# Replacements in a nanobody against a ThiS family protein

The surface covered by this nanobody was a patch of strands, loops and a short helix on a ThiS family protein from Planctomycetaceae. All structures and binding outcomes here came from computational prediction, and none was measured experimentally.

Target: MPRVFIPPHVRRLVDGQKQIEVEGSTVEKLVSNLDAQYPGVREVLCLDGALKPGLAVAVDGSMSNRGLHQSVKQESEVHFLPAVGGG

Starting nanobody: QVQLVESGGGLVQAGGSLRLSCAASGRTDSINLYGWFRQAPGKEREFVAAIWRYSPNTYYADSVKGRFTISRDNAKNTVYLQMNSLKPEDTAVYYCAAFEVSEDVYSYADAKVYWGQGTQVTVSS

A model of the two together, with the target as the first chain:
């Protein structure tokens, strides 16, 4: 299963966990499945069907402009980061 | 406040290497993420690499992954960017960034960001 690293401001919603294994083939699916287990996660990470302003996501150490649409492999590591500037 | 000073930029031939340094000073206790960004003439500033201060996790833009390595020395409050196999497309002003991402912040959009003044990297053919 993909491993999602929980950003500090979200950890209270997931019982203090720093990382969670979650099924999903895209970042969007991972967020939906996290929210199903831990209500409120999607609202903290997303706005209007996209990542919140100022938030970016990296899959396997790579960032792109695809955001929630980035593909996720079964062994992938997913991190959320501050987005600043042109990002 | 936090001050960031970049160094190590310069002129290098394609295929060459450079190592950038960014020294942080001031009230650094709250800093938990460092990043490198770059801006080429006529382009928007883009993400290059990031590293957590207290975790080994690193992140790279697709365009630099495998060629650039971010690292840190917390005892010196310094972050590094090792740039190998440089291409003319890597020519830009490189900026260091430091982030305060608090558990009490409602979102990353509210995180405090500190910027250096940048260091020029020029890669010639």
């Amino acid at each position: 299963m993909p491993r999602v690293f929980i950003p500090p401001h979200v950890r209270r919603l997931v019982d203090g966990q720093k990382q969670i294994e979650v099924e999903g083939s895209t970042v969007e699916k991972l967020v939906s499945n996290l929210d199903a287990q831990y209500p409120g996660v999607r609202e903290v990470l997303c706005l209007d069907g996209a990542l919140k302003p100022g938030l970016a996501v990296a899959v396997d150490g790579s960032m792109s402009n695809r955001g929630l649409h980035q593909s996720v492999k079964q062994e992938s590591e997913v991190h959320f980061l501050p987005a600043v500037g042109g990002g | 406040q936090v001050q960031l000073v970049e160094s190590g930029g310069g002129l290098v031939q394609a295929g060459g290497s450079l190592r950038l340094s960014c020294a942080a000073s001031g009230r650094t206790d709250s800093i938990n993420l460092y990043g490198w960004f770059r801006q080429a003439p006529g382009k928007e500033r883009e993400f290059v690499a990031a590293i957590w201060r207290y975790s080994p996790n690193t992140y790279y833009a697709d365009s630099v992954k495998g060629r650039f390595t971010i690292s840190r020395d917390n005892a010196k409050n310094t972050v590094y960017l090792q740039m190998n196999s440089l291409k003319p497309e890597d020519t830009a002003v490189y900026y260091c960034a430091a982030f305060e991402v608090s558990e009490d912040v409602y979102s990353y959009a509210d995180a405090k960001v500190y910027w250096g003044q940048g260091t020029q990297v020029t890669v010639s053919s």

Numbering runs sequentially along each chain, without an antibody scheme. Each trial altered the best design so far, called the reference, and was compared with it. Replaced residues are always the nanobody's.

## Trial 1: tyrosine 106 to valine

Tyr106, in CDR3, grazed target His9. Predicted affinity stayed about level, and the reference was kept. Valine brushed target His9 and Val44, suggesting that this peripheral position did not need a ring.

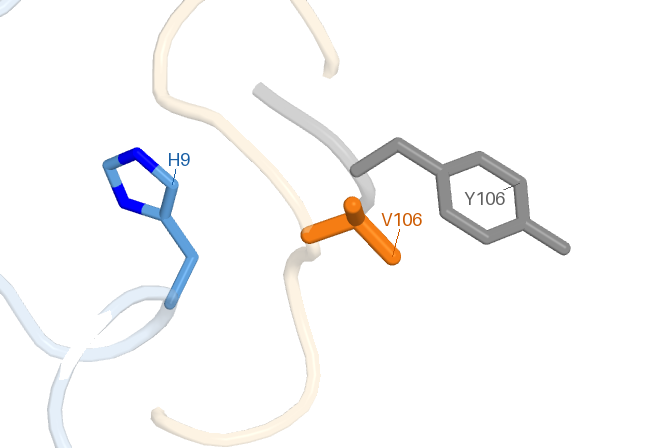
Tyrosine 106 to valine near His9, with the old side chain gray, the new one orange and target residues blue. Dashes in these pictures mark polar contacts in a single prediction; the discussion ignores those that don't recur across predictions.

## Trial 2: leucine 33 to glutamate, aspartate 104 to proline, serine 107 to arginine

Leu33 in CDR1 rested on target Pro82. In CDR3, Asp104 formed a salt bridge with target Arg12, and Ser107 skimmed target His9. Predicted affinity fell, and the complex could not be modelled reliably. Placing a charge against proline or removing the salt bridge may have contributed.

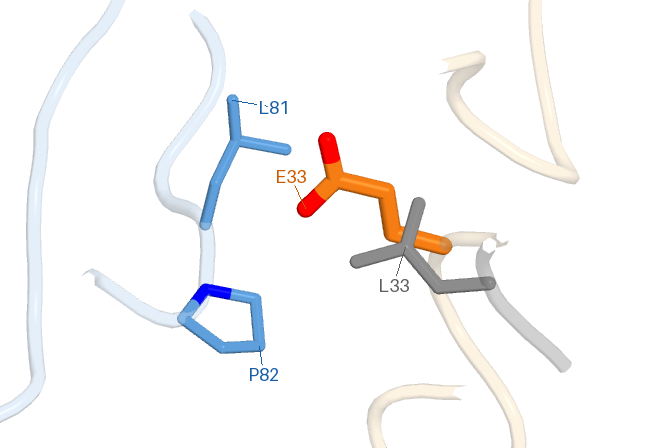
Leucine 33 to glutamate, with target Leu81 and Pro82.

## Trial 3: arginine 53 to tryptophan, tyrosine 59 to valine, phenylalanine 99 to tryptophan

In CDR2, Arg53 had no lasting contact, while Tyr59 lay against target Ala58, His79 and Leu81 and hydrogen-bonded to that histidine. Phe99 in CDR3 covered target Pro82 and Val84.

The combination was predicted to improve binding and became the reference. Trp53 stayed uninvolved, Val59 met target Ala58, Gly61 and Met63, and Trp99 kept phenylalanine's partners. Nanobody Trp52 also reached target His79. Nonpolar packing may have improved, but no replacement could be credited alone.

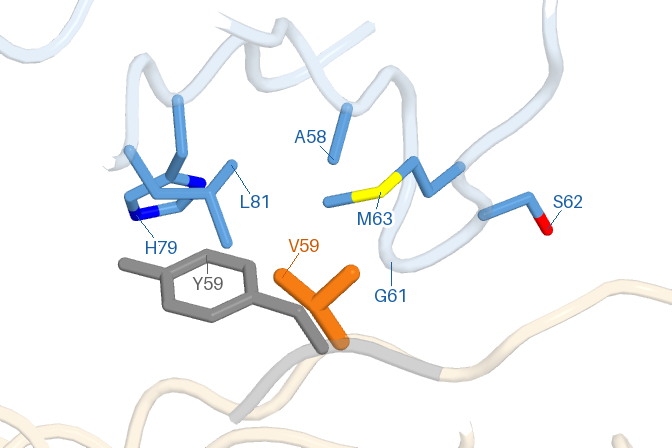
Tyrosine 59 to valine, with target Ala58, Gly61, Met63, His79 and Leu81.

## Trial 4: alanine 50 to threonine, serine 107 to leucine, tyrosine 108 to tryptophan

Ala50 in CDR2 and Ser107 lightly touched target Leu81 and His9, respectively. Tyr108 in CDR3 nestled among target Pro7, His9, Leu55, Phe80, Leu81 and Pro82, hydrogen-bonding to the Phe80 backbone. Predicted affinity fell sharply, leaving the pose uncertain. All the new side chains were larger, so crowding was plausible.

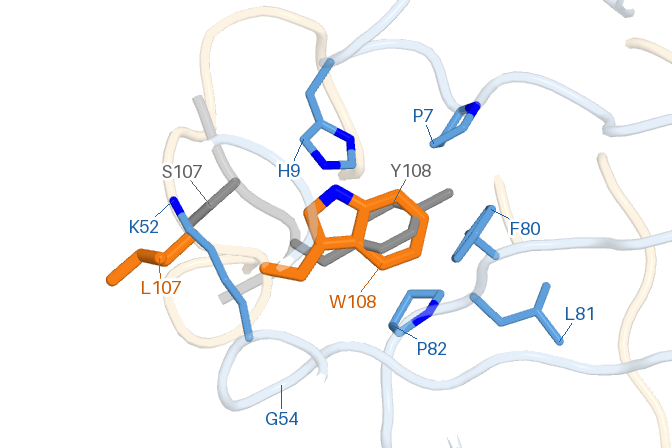
Tyrosine 108 to tryptophan and serine 107 to leucine, with target Pro7, His9, Phe80, Leu81 and Pro82.

## Trial 5: valine 59 to leucine, serine 102 to threonine, tyrosine 108 to arginine

Val59 contacted target Ala58, Gly61 and Met63, Ser102 in CDR3 grazed target Pro8 and His9, and Tyr108 filled its pocket. These changes were predicted to impair binding severely, and no dependable complex emerged. Charged arginine may have suited that largely nonpolar pocket poorly.

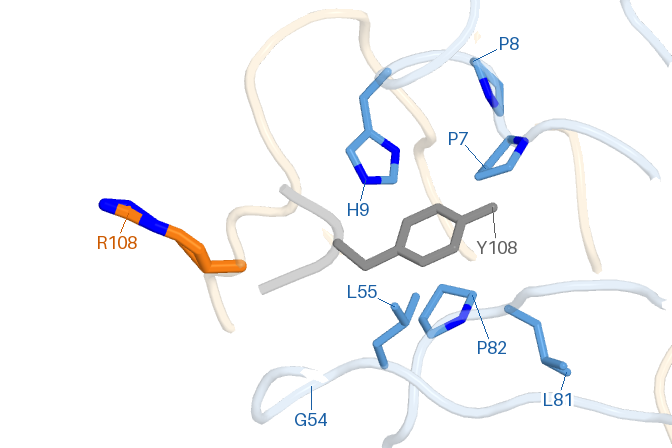
Tyrosine 108 to arginine, laid onto the earlier design's pose, with target Pro7, His9, Leu55, Leu81 and Pro82.

## Trial 6: alanine 50 to phenylalanine, asparagine 57 to threonine, valine 59 to histidine

Ala50 brushed target Leu81, Asn57 in CDR2 leaned on target His79, and Val59 adjoined target Met63. A large fall in predicted affinity followed, with no trustworthy pose. Perhaps a phenyl ring could not fit where a methyl group had been.

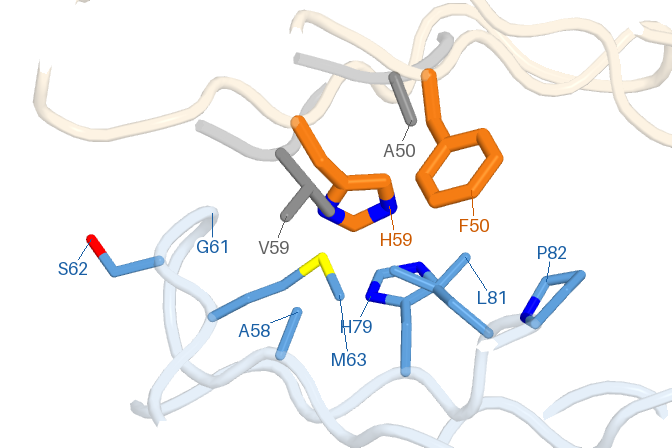
Valine 59 to histidine and alanine 50 to phenylalanine, with target Ala58, Met63, His79 and Leu81.

## Trial 7: tryptophan 99 to glutamate

Trp99 covered target Pro82 and Val84. This single replacement was predicted to impair binding greatly, and the nanobody's placement became uncertain. A carboxylate beside these nonpolar residues would probably give up water without gaining a compensating partner.

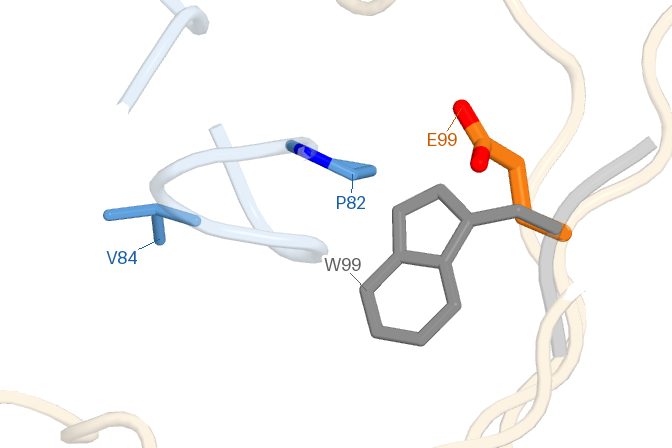
Tryptophan 99 to glutamate, with target Pro82 and Val84.

## Trial 8: asparagine 57 to glutamine

Asn57 rested against target His79. Predicted affinity fell. Glutamine kept that contact and nanobody Asp62 gained a hydrogen bond to target Ser62, but nanobody Val101 left target Pro8 and Tyr108 lost its backbone hydrogen bond. The longer amide may have shifted the fit without adding useful packing.

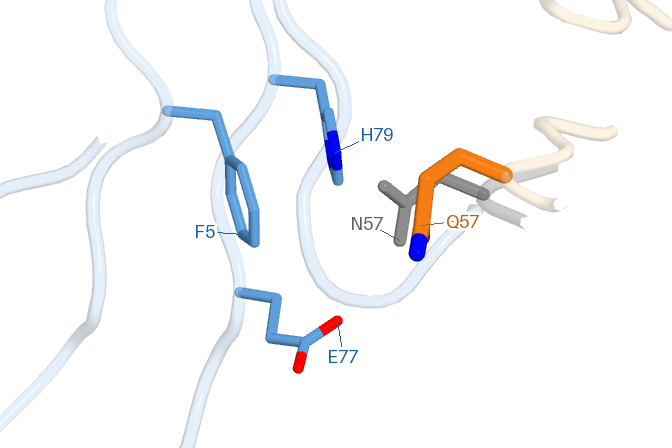
Asparagine 57 to glutamine, with target Phe5, Glu77 and His79.

## Trial 9: tryptophan 52 to serine, valine 101 to tryptophan, tyrosine 108 to phenylalanine

Trp52 in CDR2 spanned target His79 and Leu81, Val101 in CDR3 met target Pro8, and Tyr108 occupied its pocket. Predicted affinity fell steeply, and no pose was convincing. Lost packing at 52, added bulk at 101 or the missing hydroxyl at 108 could each have mattered.

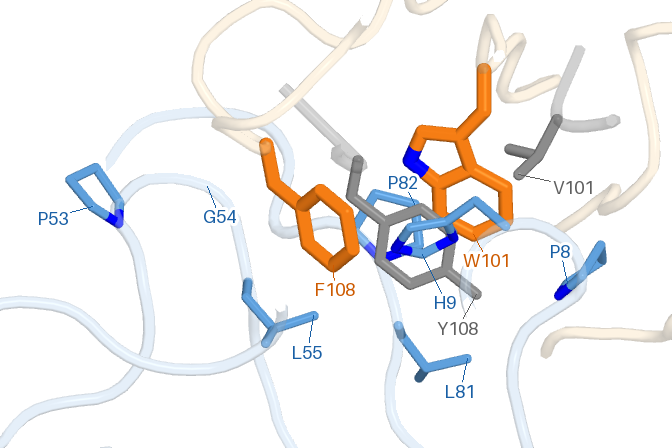
Tyrosine 108 to phenylalanine and valine 101 to tryptophan, with target Pro8, His9, Leu55, Leu81 and Pro82.

## Trial 10: alanine 50 to serine, tryptophan 52 to arginine, asparagine 57 to alanine

Ala50 skimmed target Leu81, Trp52 lay over target Leu81 and His79, and Asn57 touched the same histidine. The set was predicted to impair binding heavily and gave no reliable structure. More polar neighbors may have been a poor match for that leucine.

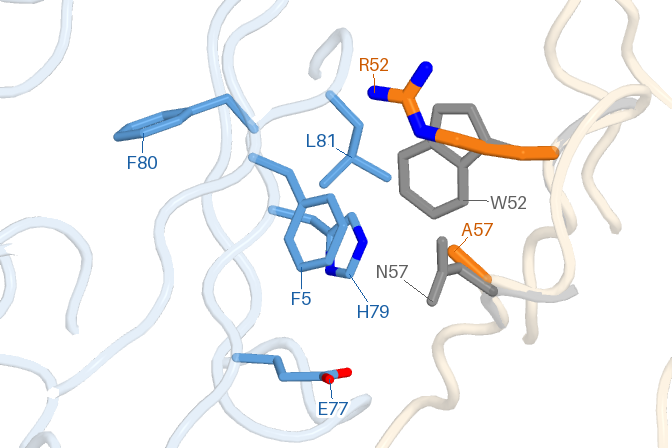
Tryptophan 52 to arginine and asparagine 57 to alanine, laid onto the earlier design's pose, with target Phe5, His79 and Leu81.

## Trial 11: asparagine 57 to tyrosine, valine 59 to tyrosine, tyrosine 106 to valine

Asn57 touched target His79, Val59 met target Ala58, Gly61 and Met63, and Tyr106 grazed target His9 and Arg12. Predicted affinity rose, making this the reference.

Tyr57 reached target Phe5 as well as His79, the restored Tyr59 covered target Ala58, His79 and Leu81, and Val106 stayed peripheral. Broader aromatic packing on the strands apparently outweighed losses elsewhere: Trp52 left target His79, Val101 left target Pro8, and Tyr108 lost its backbone hydrogen bond.

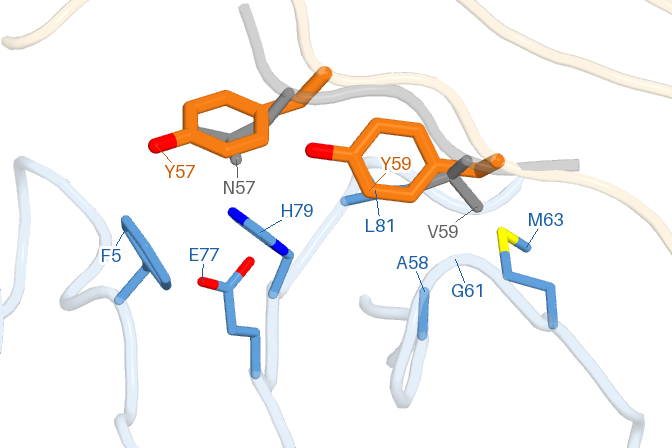
Valine 59 to tyrosine and asparagine 57 to tyrosine, with target Phe5, Ala58, His79 and Leu81.

## Trial 12: tyrosine 57 to asparagine

Tyr57 bridged target Phe5 and His79. Restoring asparagine made predicted affinity fall sharply. It only brushed the histidine and missed the phenylalanine, indicating that this reference relied on the tyrosine's reach.

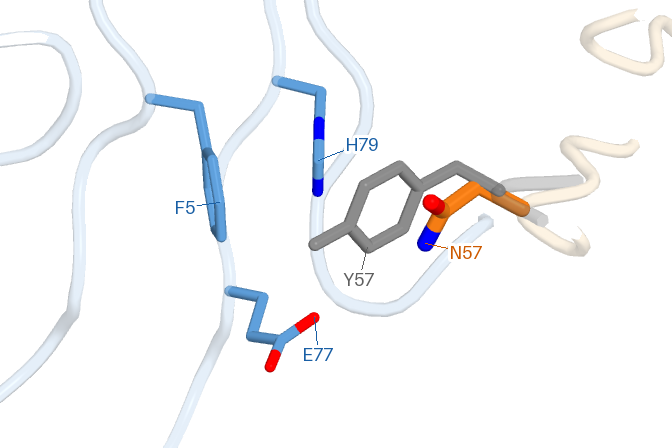
Tyrosine 57 to asparagine, with target Phe5, Glu77 and His79.

## Trial 13: tyrosine 57 to methionine

Tyr57 again started against target Phe5 and His79. Methionine was predicted to impair binding greatly. It kept the histidine contact but not the phenylalanine, suggesting that a flexible nonpolar chain could not stand in for a flat ring.

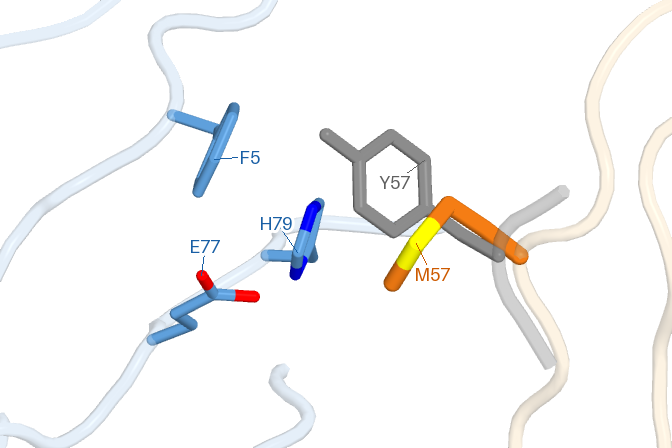
Tyrosine 57 to methionine, with target Phe5, Glu77 and His79.

## Trial 14: tyrosine 59 to leucine, valine 106 to glutamine, tyrosine 108 to phenylalanine

Tyr59 covered target Ala58, His79 and Leu81, Val106 skimmed target His9, and Tyr108 sat in its pocket, which now included target Pro8. Predicted affinity fell a long way, with the pose unresolved. Tyr108's backbone hydrogen bond was already absent in the reference, so the known contacts offered no clear explanation.

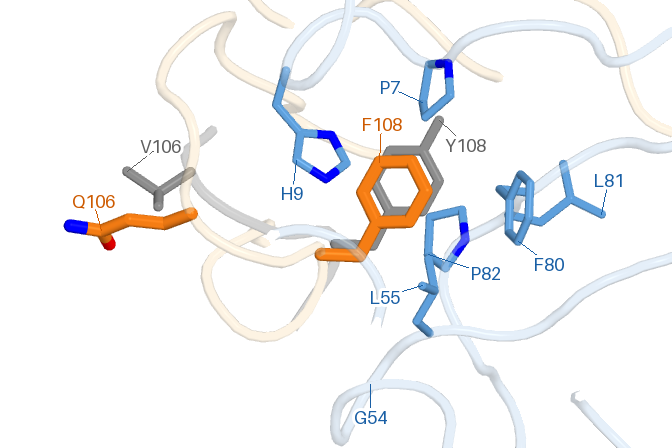
Tyrosine 108 to phenylalanine and valine 106 to glutamine, with target Pro7, His9, Leu55, Phe80 and Pro82.

## Trial 15: valine 101 to isoleucine

Val101 only just reached target Pro82. Isoleucine was predicted to improve binding, and the variant became the reference. It settled against the proline, although nanobody Glu103 left target Pro8. The extra carbon probably closed a small nonpolar gap.

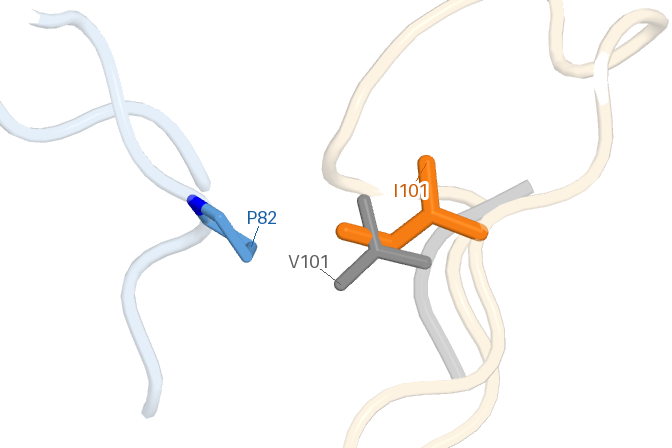
Valine 101 to isoleucine, with target Pro82.

## Trial 16: tryptophan 99 to valine, valine 105 to alanine, lysine 112 to isoleucine

Within CDR3, Trp99 covered target Pro82 and Val84, Val105 grazed target His9, and Lys112 had no persistent partner. Predicted affinity hardly moved, so the reference stood. Val99 retained only the proline, Ala105 and Ile112 contributed little contact, and nanobody Leu33 gained target Leu81. Given the earlier glutamate result, nonpolar character at 99 seemed more important than size.

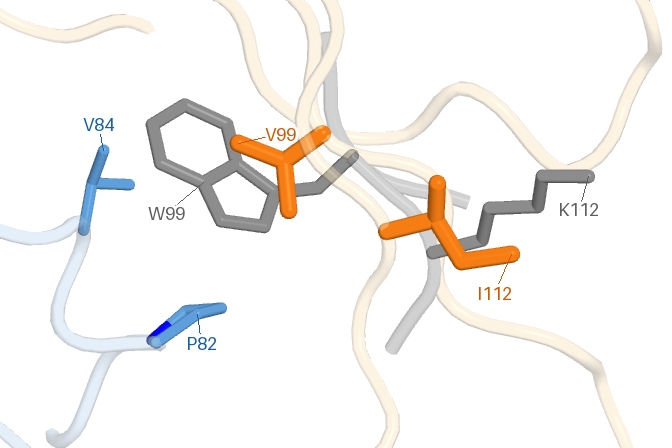
Tryptophan 99 to valine and lysine 112 to isoleucine, with target Pro82 and Val84.

## Trial 17: tyrosine 59 to isoleucine, serine 107 to glutamate, tyrosine 108 to threonine

Tyr59 lay on target Ala58, His79 and Leu81, Ser107 brushed target His9, and Tyr108 filled its pocket. Predicted affinity fell substantially. Ile59 kept the same partners, Glu107 formed a salt bridge with target Lys52, and Ile101 gained target Pro8. However, Thr108 retained only target Leu55, and Trp52 lost target Leu81. The emptied pocket probably cost more than the salt bridge returned.

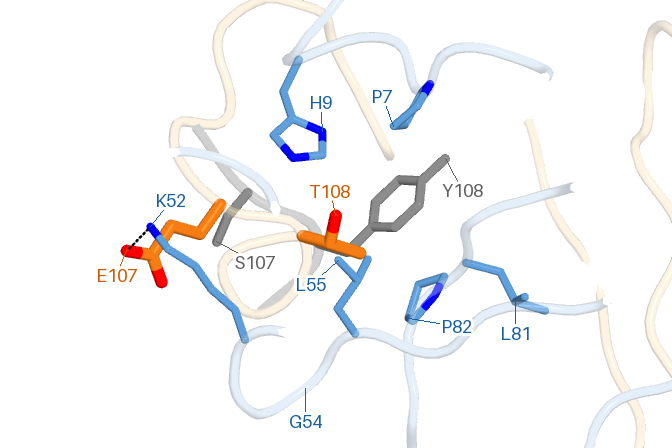
Tyrosine 108 to threonine and serine 107 to glutamate, with target Pro7, His9, Lys52, Leu55 and Pro82.

## The resulting design

The best design came from trial 15, with a confidently modelled interface and predicted affinity far above the start. It carried Trp53, Tyr57, Trp99, Ile101 and Val106, with position 59 back at tyrosine.

Final nanobody: QVQLVESGGGLVQAGGSLRLSCAASGRTDSINLYGWFRQAPGKEREFVAAIWWYSPYTYYADSVKGRFTISRDNAKNTVYLQMNSLKPEDTAVYYCAAWEISEDVVSYADAKVYWGQGTQVTVSS

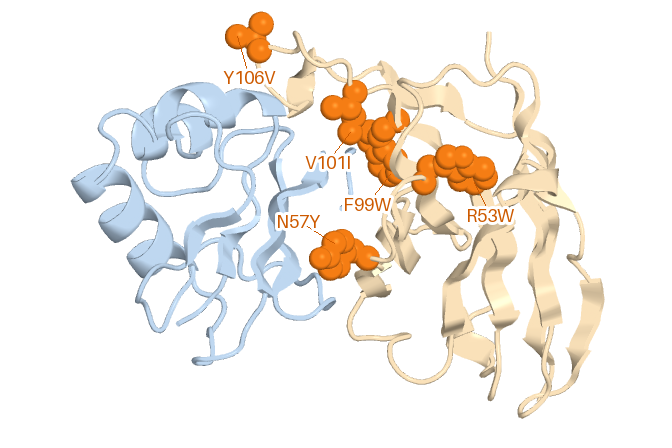
The final complex, with the target pale blue, the nanobody pale orange and side chains differing from the start as orange spheres.

## What this target wants from a binder

The predictions favored aromatic cover for the target's strands: Tyr57 against Phe5 and His79, and Trp52 and Tyr59 against Leu81, although a design with valine at 59 also fared well. Around target Pro82 and Val84 they favored nonpolar side chains, including Leu33, Trp99 and Ile101. Tyr108 filled the pocket between the target's helix and strands. Every variant replacing it had much lower predicted affinity, though always alongside other changes.

The framework supplied contacts that were never varied. Phe37 and Trp115 met target Val84, Phe47 met target Met63, and Tyr60 and Lys65 hydrogen-bonded to the target loop from Asp60 to Met63.

The predictions argued against a negative charge at 99 and against exchanging the ring at 57 for a flexible chain. Less directly, they discouraged disturbing Ala50, Trp52 or Tyr108. Overall, they favored close nonpolar packing over an added salt bridge at the rim.